# A minibinder against a PRD domain-containing protein

The target, a PRD domain-containing protein from Enterococcaceae: MIRQKLIVLEESGIIDAEVHNYVLAVCEYLKEKQVIKEEQEADVFLTHLAMAAARQKSGEKVNALEPFIKEQIISDPQYLHSQSLWQELSELAAIDFDDSELDYFYLHICNMLNEG

The starting minibinder, 69 residues long: MEREELRRYAEEVRRAFAKSSYAAFGRLEALFFGSSILGPRRFARRLRRRFREHPEMARAFRILYGDLQ

In silico complex, binder last:
């Protein structure tokens, strides 16, 4: 499903080939490291990653995550793992993400890890 | 999914973003994912208002975060 969504996003002009390839590389990395077994486990995270990357290229920003929600994420047993994993994933491309995106990545990664 | 269906979805998404912005879509994402625990009435009211104001963006949200298969 992520592969079809990336086609939709690129044909719509929302993402370019660099973002498309980055999201696919993240998907393959997650499978290779056995973080996920099936691609659909990461569909929401990968879709959000594509949209976040598009925002960086457009110069638009997302609102910071509300403090109450951030407190819930920090208390998630997977929180430290989500930060470590994101550090690895962010190194797979030369896209710099605004700090406002980070808590959303941790949220989606925690959800993905708790599903598995 | 047929290639032609993907092109139709792409046109719907393109049209939504032509009438709006990445920031507007990001606010929908923040509302849906980041504030879902604020309570069903407050969350639902804000989400419904945003979808009503941006019907193409609501459709794009369902395409991108919904199950295409």
């Amino acid at each position: 499903m992520i592969r079809q969504k990336l086609i939709v996003l690129e044909e719509s002009g929302i993402i370019d080939a660099e973002v498309h390839n980055y999201v696919l590389a993240v998907c393959e990395y997650l499978k290779e490291k056995q973080v996920i077994k099936e691609e659909q486990e990461a569909d929401v995270f990968l879709t959000h990653l594509a949209m976040a990357a598009a925002r960086q290229k457009s110069g638009e920003k997302v609102n910071a995550l509300e403090p109450f929600i951030k407190e819930q994420i920090i208390s998630d047993p997977q929180y430290l793992h989500s930060q470590s994993l994101w550090q690895e994933l962010s190194e797979l491309a030369a896209i710099d993400f605004d700090d406002s995106e980070l808590d959303y990545f941790y949220l989606h990664i925690c959800n993905m890890l708790n599903e598995g | 999914m047929e290639r032609e269906e993907l092109r139709r979805y792409a046109e719907e998404v393109r049209r939504a973003f032509a009438k709006s912005s990445y920031a507007a879509f990001g606010r929908l994402e923040a509302l849906f994912f980041g504030s879902s625990i604020l309570g069903p009435r407050r969350f639902a009211r804000r989400l419904r208002r945003r979808f009503r104001e941006h019907p193409e963006m609501a459709r794009a949200f369902r395409i991108l975060y919904g199950d295409l298969q």

The site was mostly helical. The binder's first helix lay against target Val8, Glu11 and Ser12, its second reached His48, Met51, Arg55 and the Glu60 loop, and its fourth met Lys5, Val44 and Thr47. All structures and binding effects here came from computation rather than measurement. Each trial modified the best design so far, the incumbent, which was kept unless a variant surpassed it.

## 1. I63W and G66E

The replacements I63W and G66E were predicted to underperform the incumbent by a wide margin. Binder Ile63 had only grazed target Lys5 and Val8, and binder Gly66, in the following loop, had no steady partner. The variant could not be placed reliably, and these sparse contacts did not explain the loss.

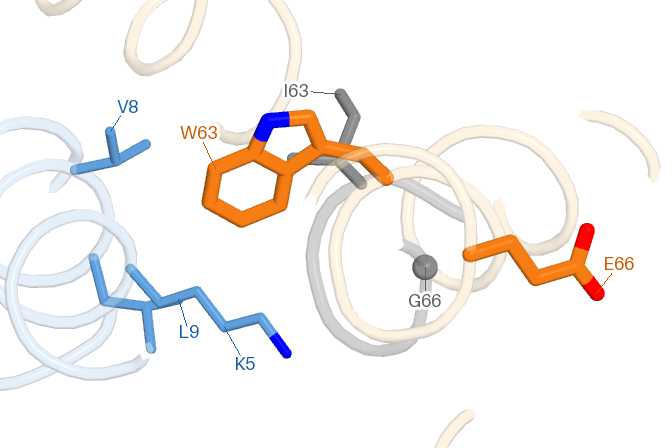
I63W and G66E beside target Lys5, Val8 and Leu9, with old side chains gray, new ones orange and target residues blue. Dashes in these pictures mark polar contacts in a single prediction; a bond that most other predictions lack is treated as absent in the text.

## 2. G26A and Y65R

G26A with Y65R appeared to impair modelled binding severely. Binder Gly26 had brushed target Arg55 and Val62, while binder Tyr65 had rested on Val44 and Thr47. No dependable pose emerged. A flexible, charged arginine may have suited that uncharged patch poorly, although the added methyl at position 26 could also have mattered.

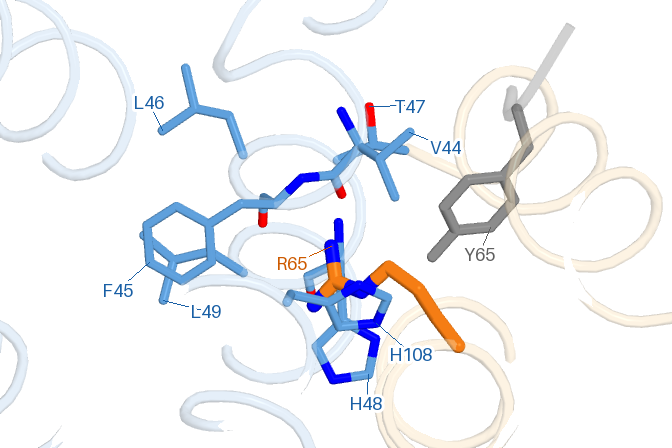
Y65R, laid onto the earlier pose, near target Val44, Thr47 and His48.

## 3. R14K and L68T

With R14K and L68T, predicted target engagement was comparable to the incumbent's. Binder Lys14 kept the arginine's contact with target Ser12. In the binder's tail, the smaller Thr68 only skimmed target Gln4 and Lys5, where leucine had packed. A new salt bridge from binder Arg46 to target Glu66 may have offset that loosening.

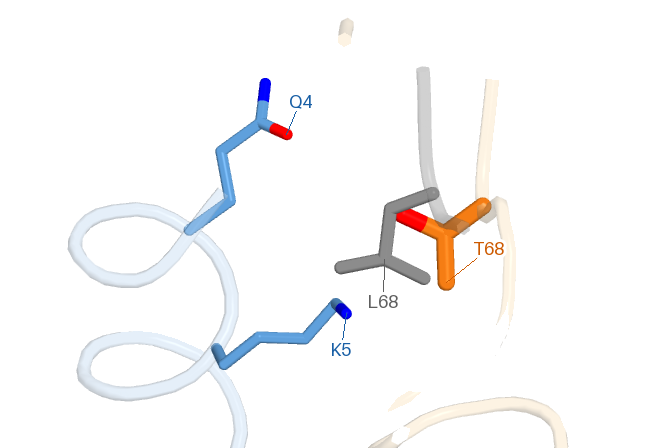
L68T beside target Gln4 and Lys5.

## 4. A23S and R27E

The pair A23S and R27E was predicted to outperform the incumbent and was carried forward. In the binder's second helix, Ser23 retained the backbone hydrogen bond to target Glu60 and added contact with Val62. Binder Glu27 hydrogen-bonded to the side chain and backbone of target Asn63, which arginine had scarcely reached. Closer pairing with this largely polar loop plausibly helped, though neither replacement was tested alone.

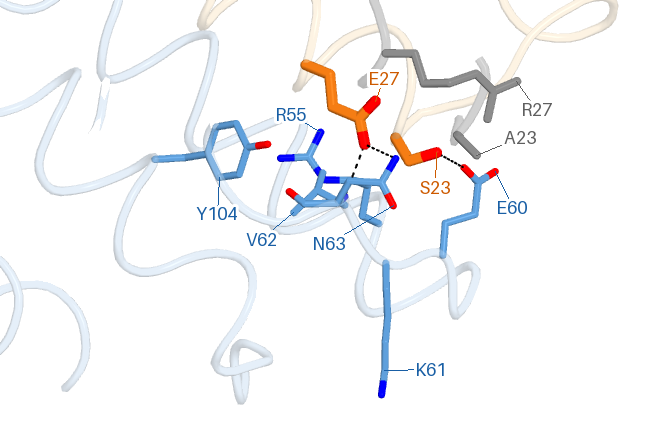
A23S and R27E with target Glu60, Lys61, Val62 and Asn63.

## 5. F25M and Y65W

F25M with Y65W appeared to weaken computed binding greatly. Binder Phe25 had leaned on target Met51, whereas methionine found no lasting contact. Binder Trp65 kept target Val44 and Thr47 and reached Met51, but binder Leu68 lost its hold on target Met1, Lys5 and Val8. The missing ring at 25 or the larger one at 65 could have been responsible.

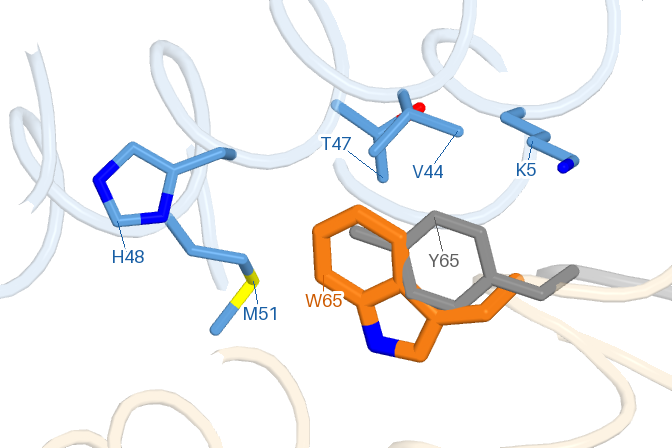
Y65W among target Val44, Thr47 and Met51.

## 6. G34K and L68F

G34K and L68F improved predicted engagement relative to the incumbent, and both were carried forward. Binder Gly34 had hardly met target Leu107; lysine laid its aliphatic stem against target Leu65 and Ile69 and formed a salt bridge with Glu66. Binder Phe68 gave up leucine's backbone hydrogen bond to target Met1 but spread across Met1, Gln4, Lys5 and Val8. Either replacement could have supplied the gain.

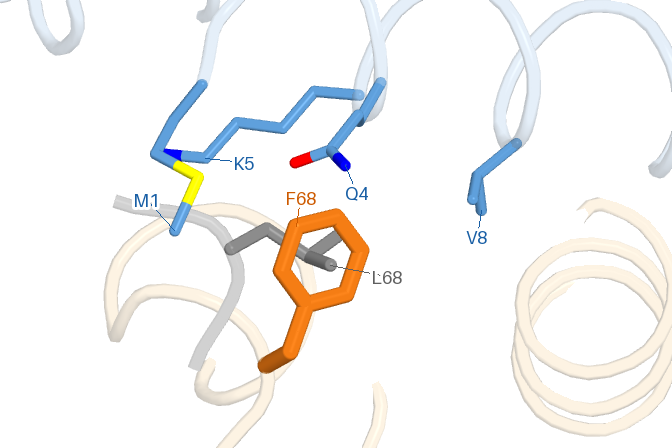
L68F against target Met1, Gln4, Lys5 and Val8.

## 7. E29R and K34Y

The set E29R and K34Y stood far below the incumbent in the predictions. Binder Arg29 hydrogen-bonded to target His48 and His108 but forfeited glutamate's salt bridge to Arg55. Binder Tyr34 preserved contact with target Leu65 and Ile69 but not the bridge to Glu66. Lost charge pairing was the likely cost.

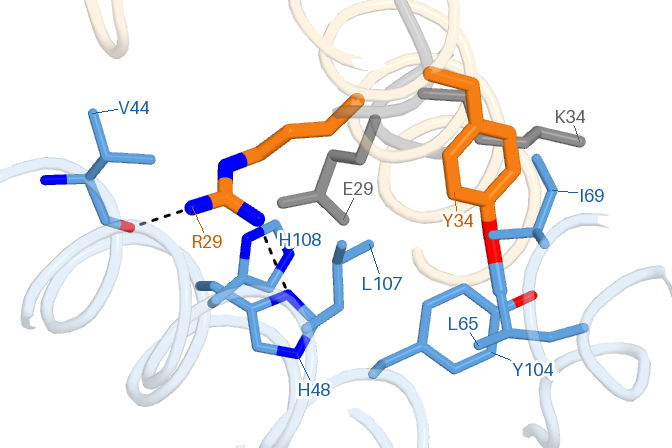
K34Y and E29R near target His48, Leu65, Ile69 and His108.

## 8. L64F and D67E

L64F with D67E appeared to impair predicted binding sharply. Binder Phe64 kept the backbone hydrogen bond to target Lys5 and extended its packing from Leu9 to Lys5 and Val8. Binder Glu67, despite its unchanged charge, lost aspartate's salt bridge to target Lys5 and contact with Met1. The longer acid or the bulkier ring may have upset the local fit.

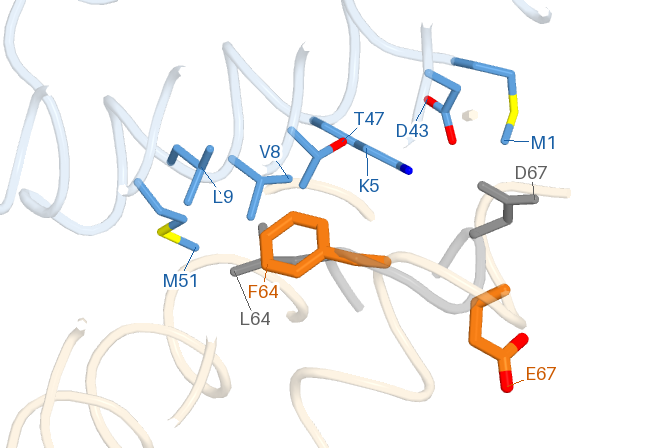
L64F and D67E beside target Met1, Lys5, Val8 and Leu9.

## 9. E29D and I37V

With E29D and I37V, computed engagement fell far below the incumbent's. Binder Asp29 still paired with target Arg55 but exchanged Met51 for His48. At binder position 37, contact shifted from target Leu107 and Asn111 to Phe68, Ile69 and Gln72, while binder Leu38 lost target Ile69 and Leu107. Side-chain length, as well as chemical class, seemed to matter along this helix.

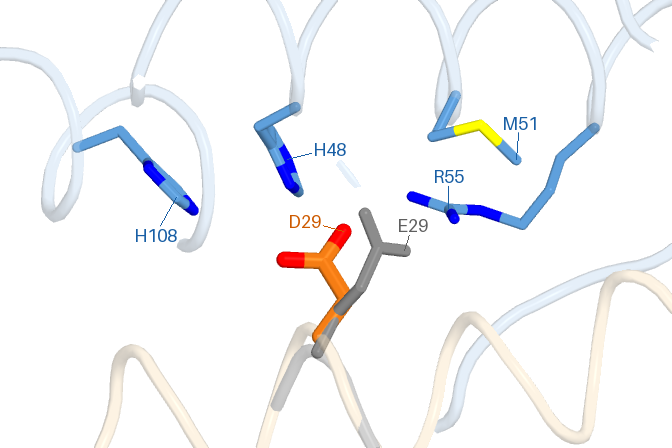
E29D among target His48, Met51, Arg55 and His108.

## 10. A10I and S23N

The replacements A10I and S23N were predicted to underperform the incumbent. Binder Ile10 met target Val8, Glu11 and Ser12 as alanine had, but nearby binder Leu6 lost target Ile7 and Val8, perhaps through crowding. Binder Asn23 also lacked serine's side-chain hydrogen bond to target Glu60.

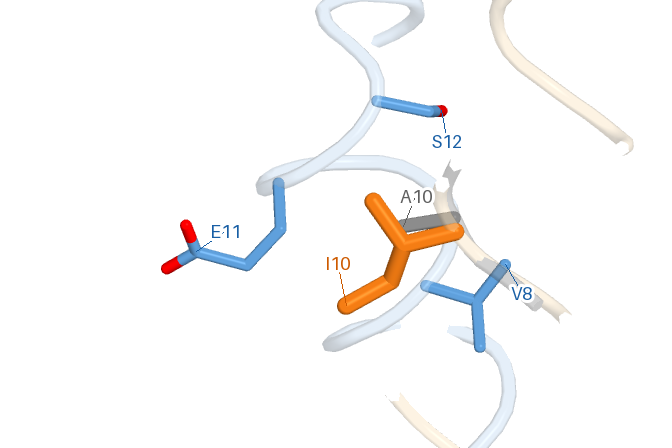
A10I against target Val8, Glu11 and Ser12.

## 11. F17V and Y65S

F17V with Y65S appeared to damage modelled binding heavily. Binder Phe17 had covered target Ile14 and Met51, and binder Tyr65 had combined its packing with a hydrogen bond to the backbone of target His48. The variant's position was uncertain, but removing both rings probably left too little nonpolar surface against the target.

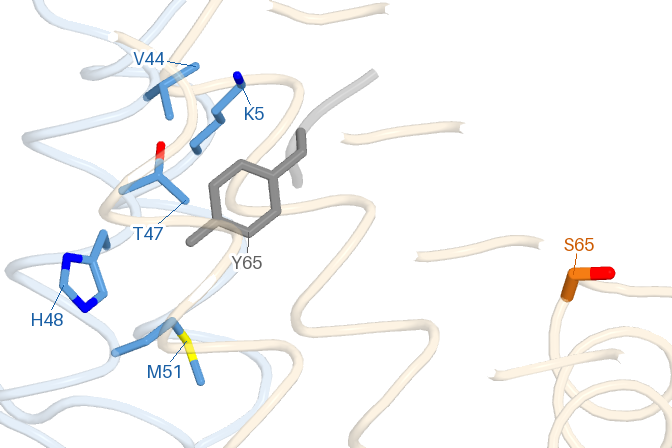
Y65S, superimposed on the earlier pose, near target Val44, Thr47 and His48.

## 12. R14Q and L64M

R14Q and L64M left predicted engagement about level with the incumbent's. Binder Gln14 still touched target Ser12, suggesting that positive charge was dispensable there. The flexible binder Met64 kept leucine's contacts and added packing against target Lys5 and Thr47, without evident benefit.

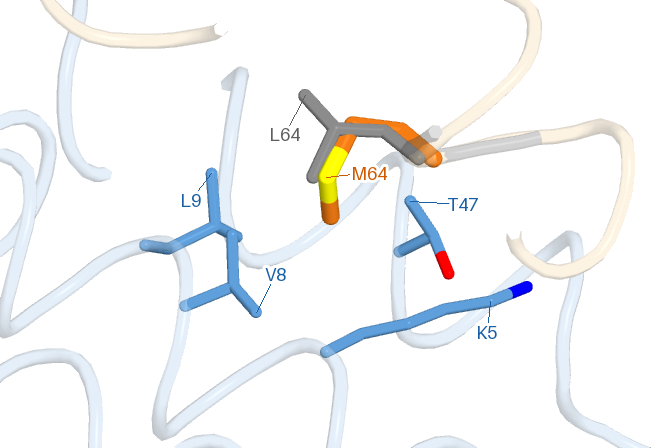
L64M among target Lys5, Val8, Leu9 and Thr47.

## 13. A10G and Y65T

The pair A10G and Y65T was computed to trail the incumbent by far. Binder Gly10 retained only a trace of alanine's contact with target Val8 and Ser12, and binder Thr65 no longer reached target Val44, Thr47 or His48. Both truncations plausibly hurt, and glycine may also have loosened the first helix.

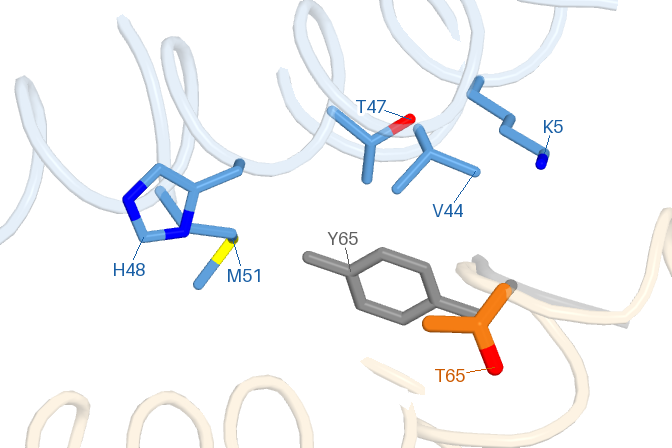
Y65T with target Lys5, Val44, Thr47 and His48.

## 14. F43L and I63E

F43L with I63E appeared to reduce predicted binding steeply. From the binder's third helix, Phe43 had reached target Phe68 and Ile69; the smaller leucine did not. Binder Glu63 lost isoleucine's faint contacts and formed no bridge to target Lys5. Lost aromatic packing was one possible cause, and charge at a formerly nonpolar position another.

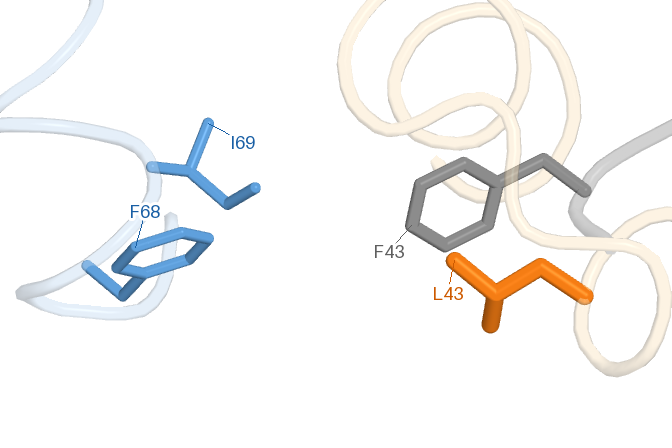
F43L beside target Phe68 and Ile69.

## 15. Y22L and L47F

With Y22L and L47F, modelled engagement was comparable to the incumbent's. Binder Leu22 kept contact with target Ile14 and the backbone hydrogen bond to Glu60, trading Ser58 for Ala54 and Arg55. An aliphatic side chain thus seemed adequate there. Binder position 47 had no steady target partner with either residue.

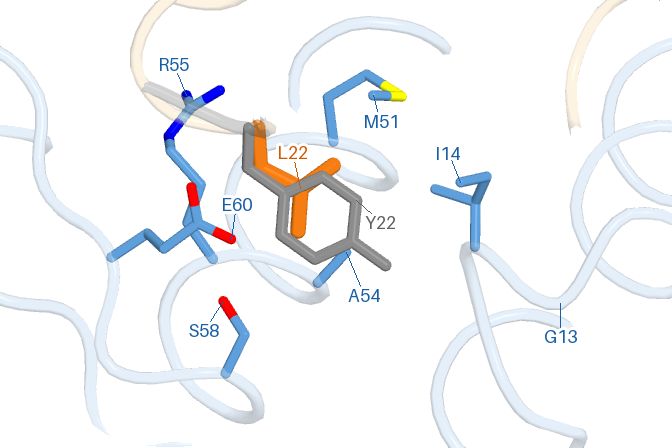
Y22L among target Ile14, Ala54, Arg55, Ser58 and Glu60.

## 16. R14L and F25I

The set R14L and F25I was predicted to fall far short of the incumbent, and no trustworthy arrangement was found. Binder Arg14 had met target Ser12, and binder Phe25 target Met51. Branched isoleucine may have been a poor substitute for the ring, but leucine could not be cleared, since the replacements tolerated at 14 had been polar.

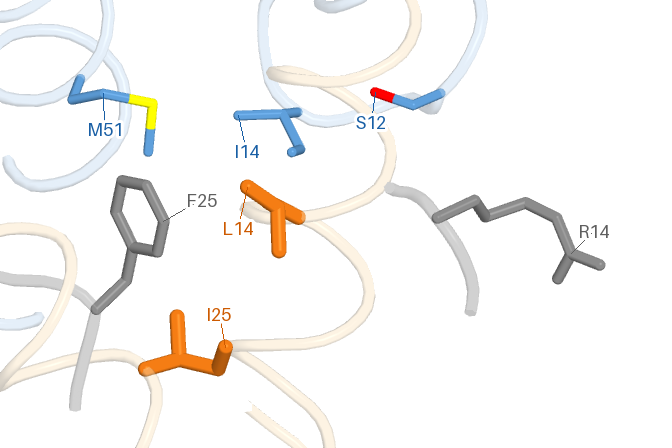
R14L and F25I, laid onto the earlier pose, near target Ser12, Ile14 and Met51.

## 17. I37L and F68L

I37L with F68L appeared to impair computed binding severely. Binder Leu37 left target Leu107 and Asn111 for Gln72. Restoring binder Leu68 recovered the backbone hydrogen bond to target Met1 but surrendered packing against Met1 and Gln4. Binder Glu29 also lost target Met51 and Arg55, suggesting a wider shift of the second helix.

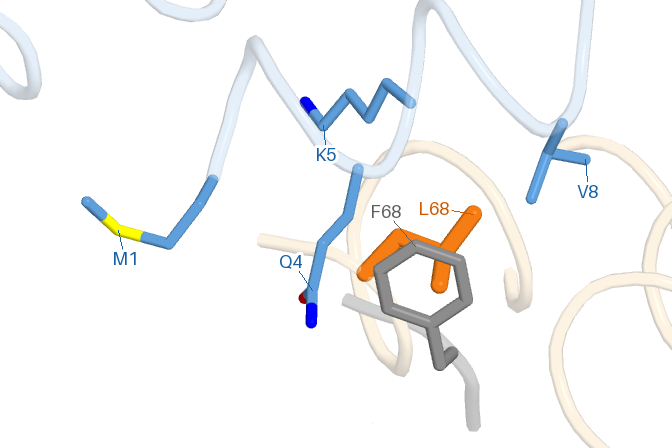
F68L beside target Met1, Gln4, Lys5 and Val8.

## 18. L38M and I63Q

L38M and I63Q greatly reduced predicted engagement relative to the incumbent. Binder Leu38 had nestled against target Ile69 and Leu107, while binder Ile63 had only skirted target Lys5 and Val8. Without a reliable model of the complex, altered packing at 38 could not be distinguished from an effect of polarity at 63.

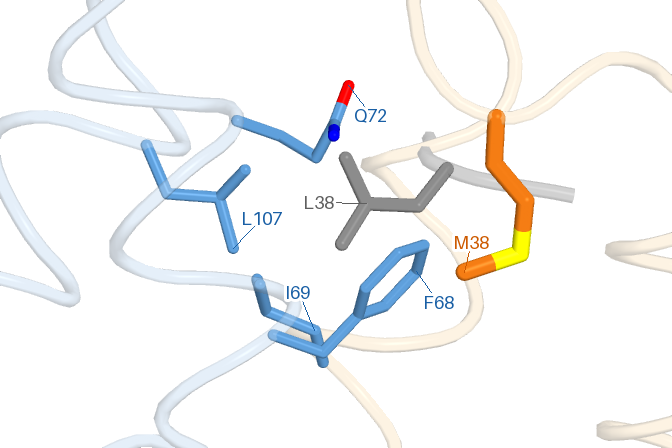
L38M near target Phe68, Ile69, Gln72 and Leu107.

## The resulting design and the target's preferences

The best design came from trial 6. It carried A23S, R27E, G34K and L68F, had a confidently modelled interface, and was predicted to bind far better than the start.

Its sequence: MEREELRRYAEEVRRAFAKSSYSAFGELEALFFKSSILGPRRFARRLRRRFREHPEMARAFRILYGDFQ

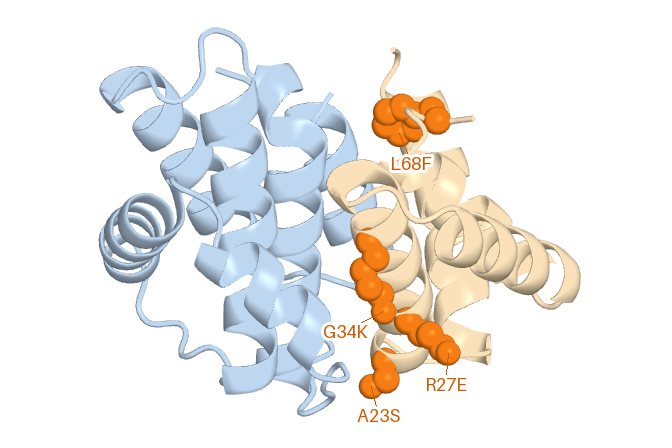
The final complex, with the target pale blue, the binder pale orange and side chains that differ from the start as orange spheres.

The predictions favored broad nonpolar packing joined to well-placed charges, although paired replacements left each position's role an inference. Aromatic binder residues carried much of the interface: Phe17 and Phe25 at target Met51, Phe43 at target Phe68 and Ile69, Tyr65 at target Val44 and Thr47, and Phe68 at the target's amino terminus. Small Ala10 suited the surface around target Val8, and aliphatic Ile37 and Leu38 that around target Leu107.

The favored charges were binder Glu29 opposite target Arg55, Lys34 opposite Glu66, and Asp67 opposite Lys5. Binder Ser23 and Glu27 suited the target's Glu60 loop, although Glu27's contacts were not evident in the final interface. Binder position 14 accepted lysine or glutamine, 22 accepted leucine, and 64 accepted methionine.

The predictions disfavored variants that removed the rings at binder positions 17, 25 or 43, replaced Tyr65, broke those salt bridges, or made even conservative exchanges at 29, 37 or 38. Every variant that altered binder Ile63 also fared poorly, so slight contact with the target was no assurance that a position was free to change.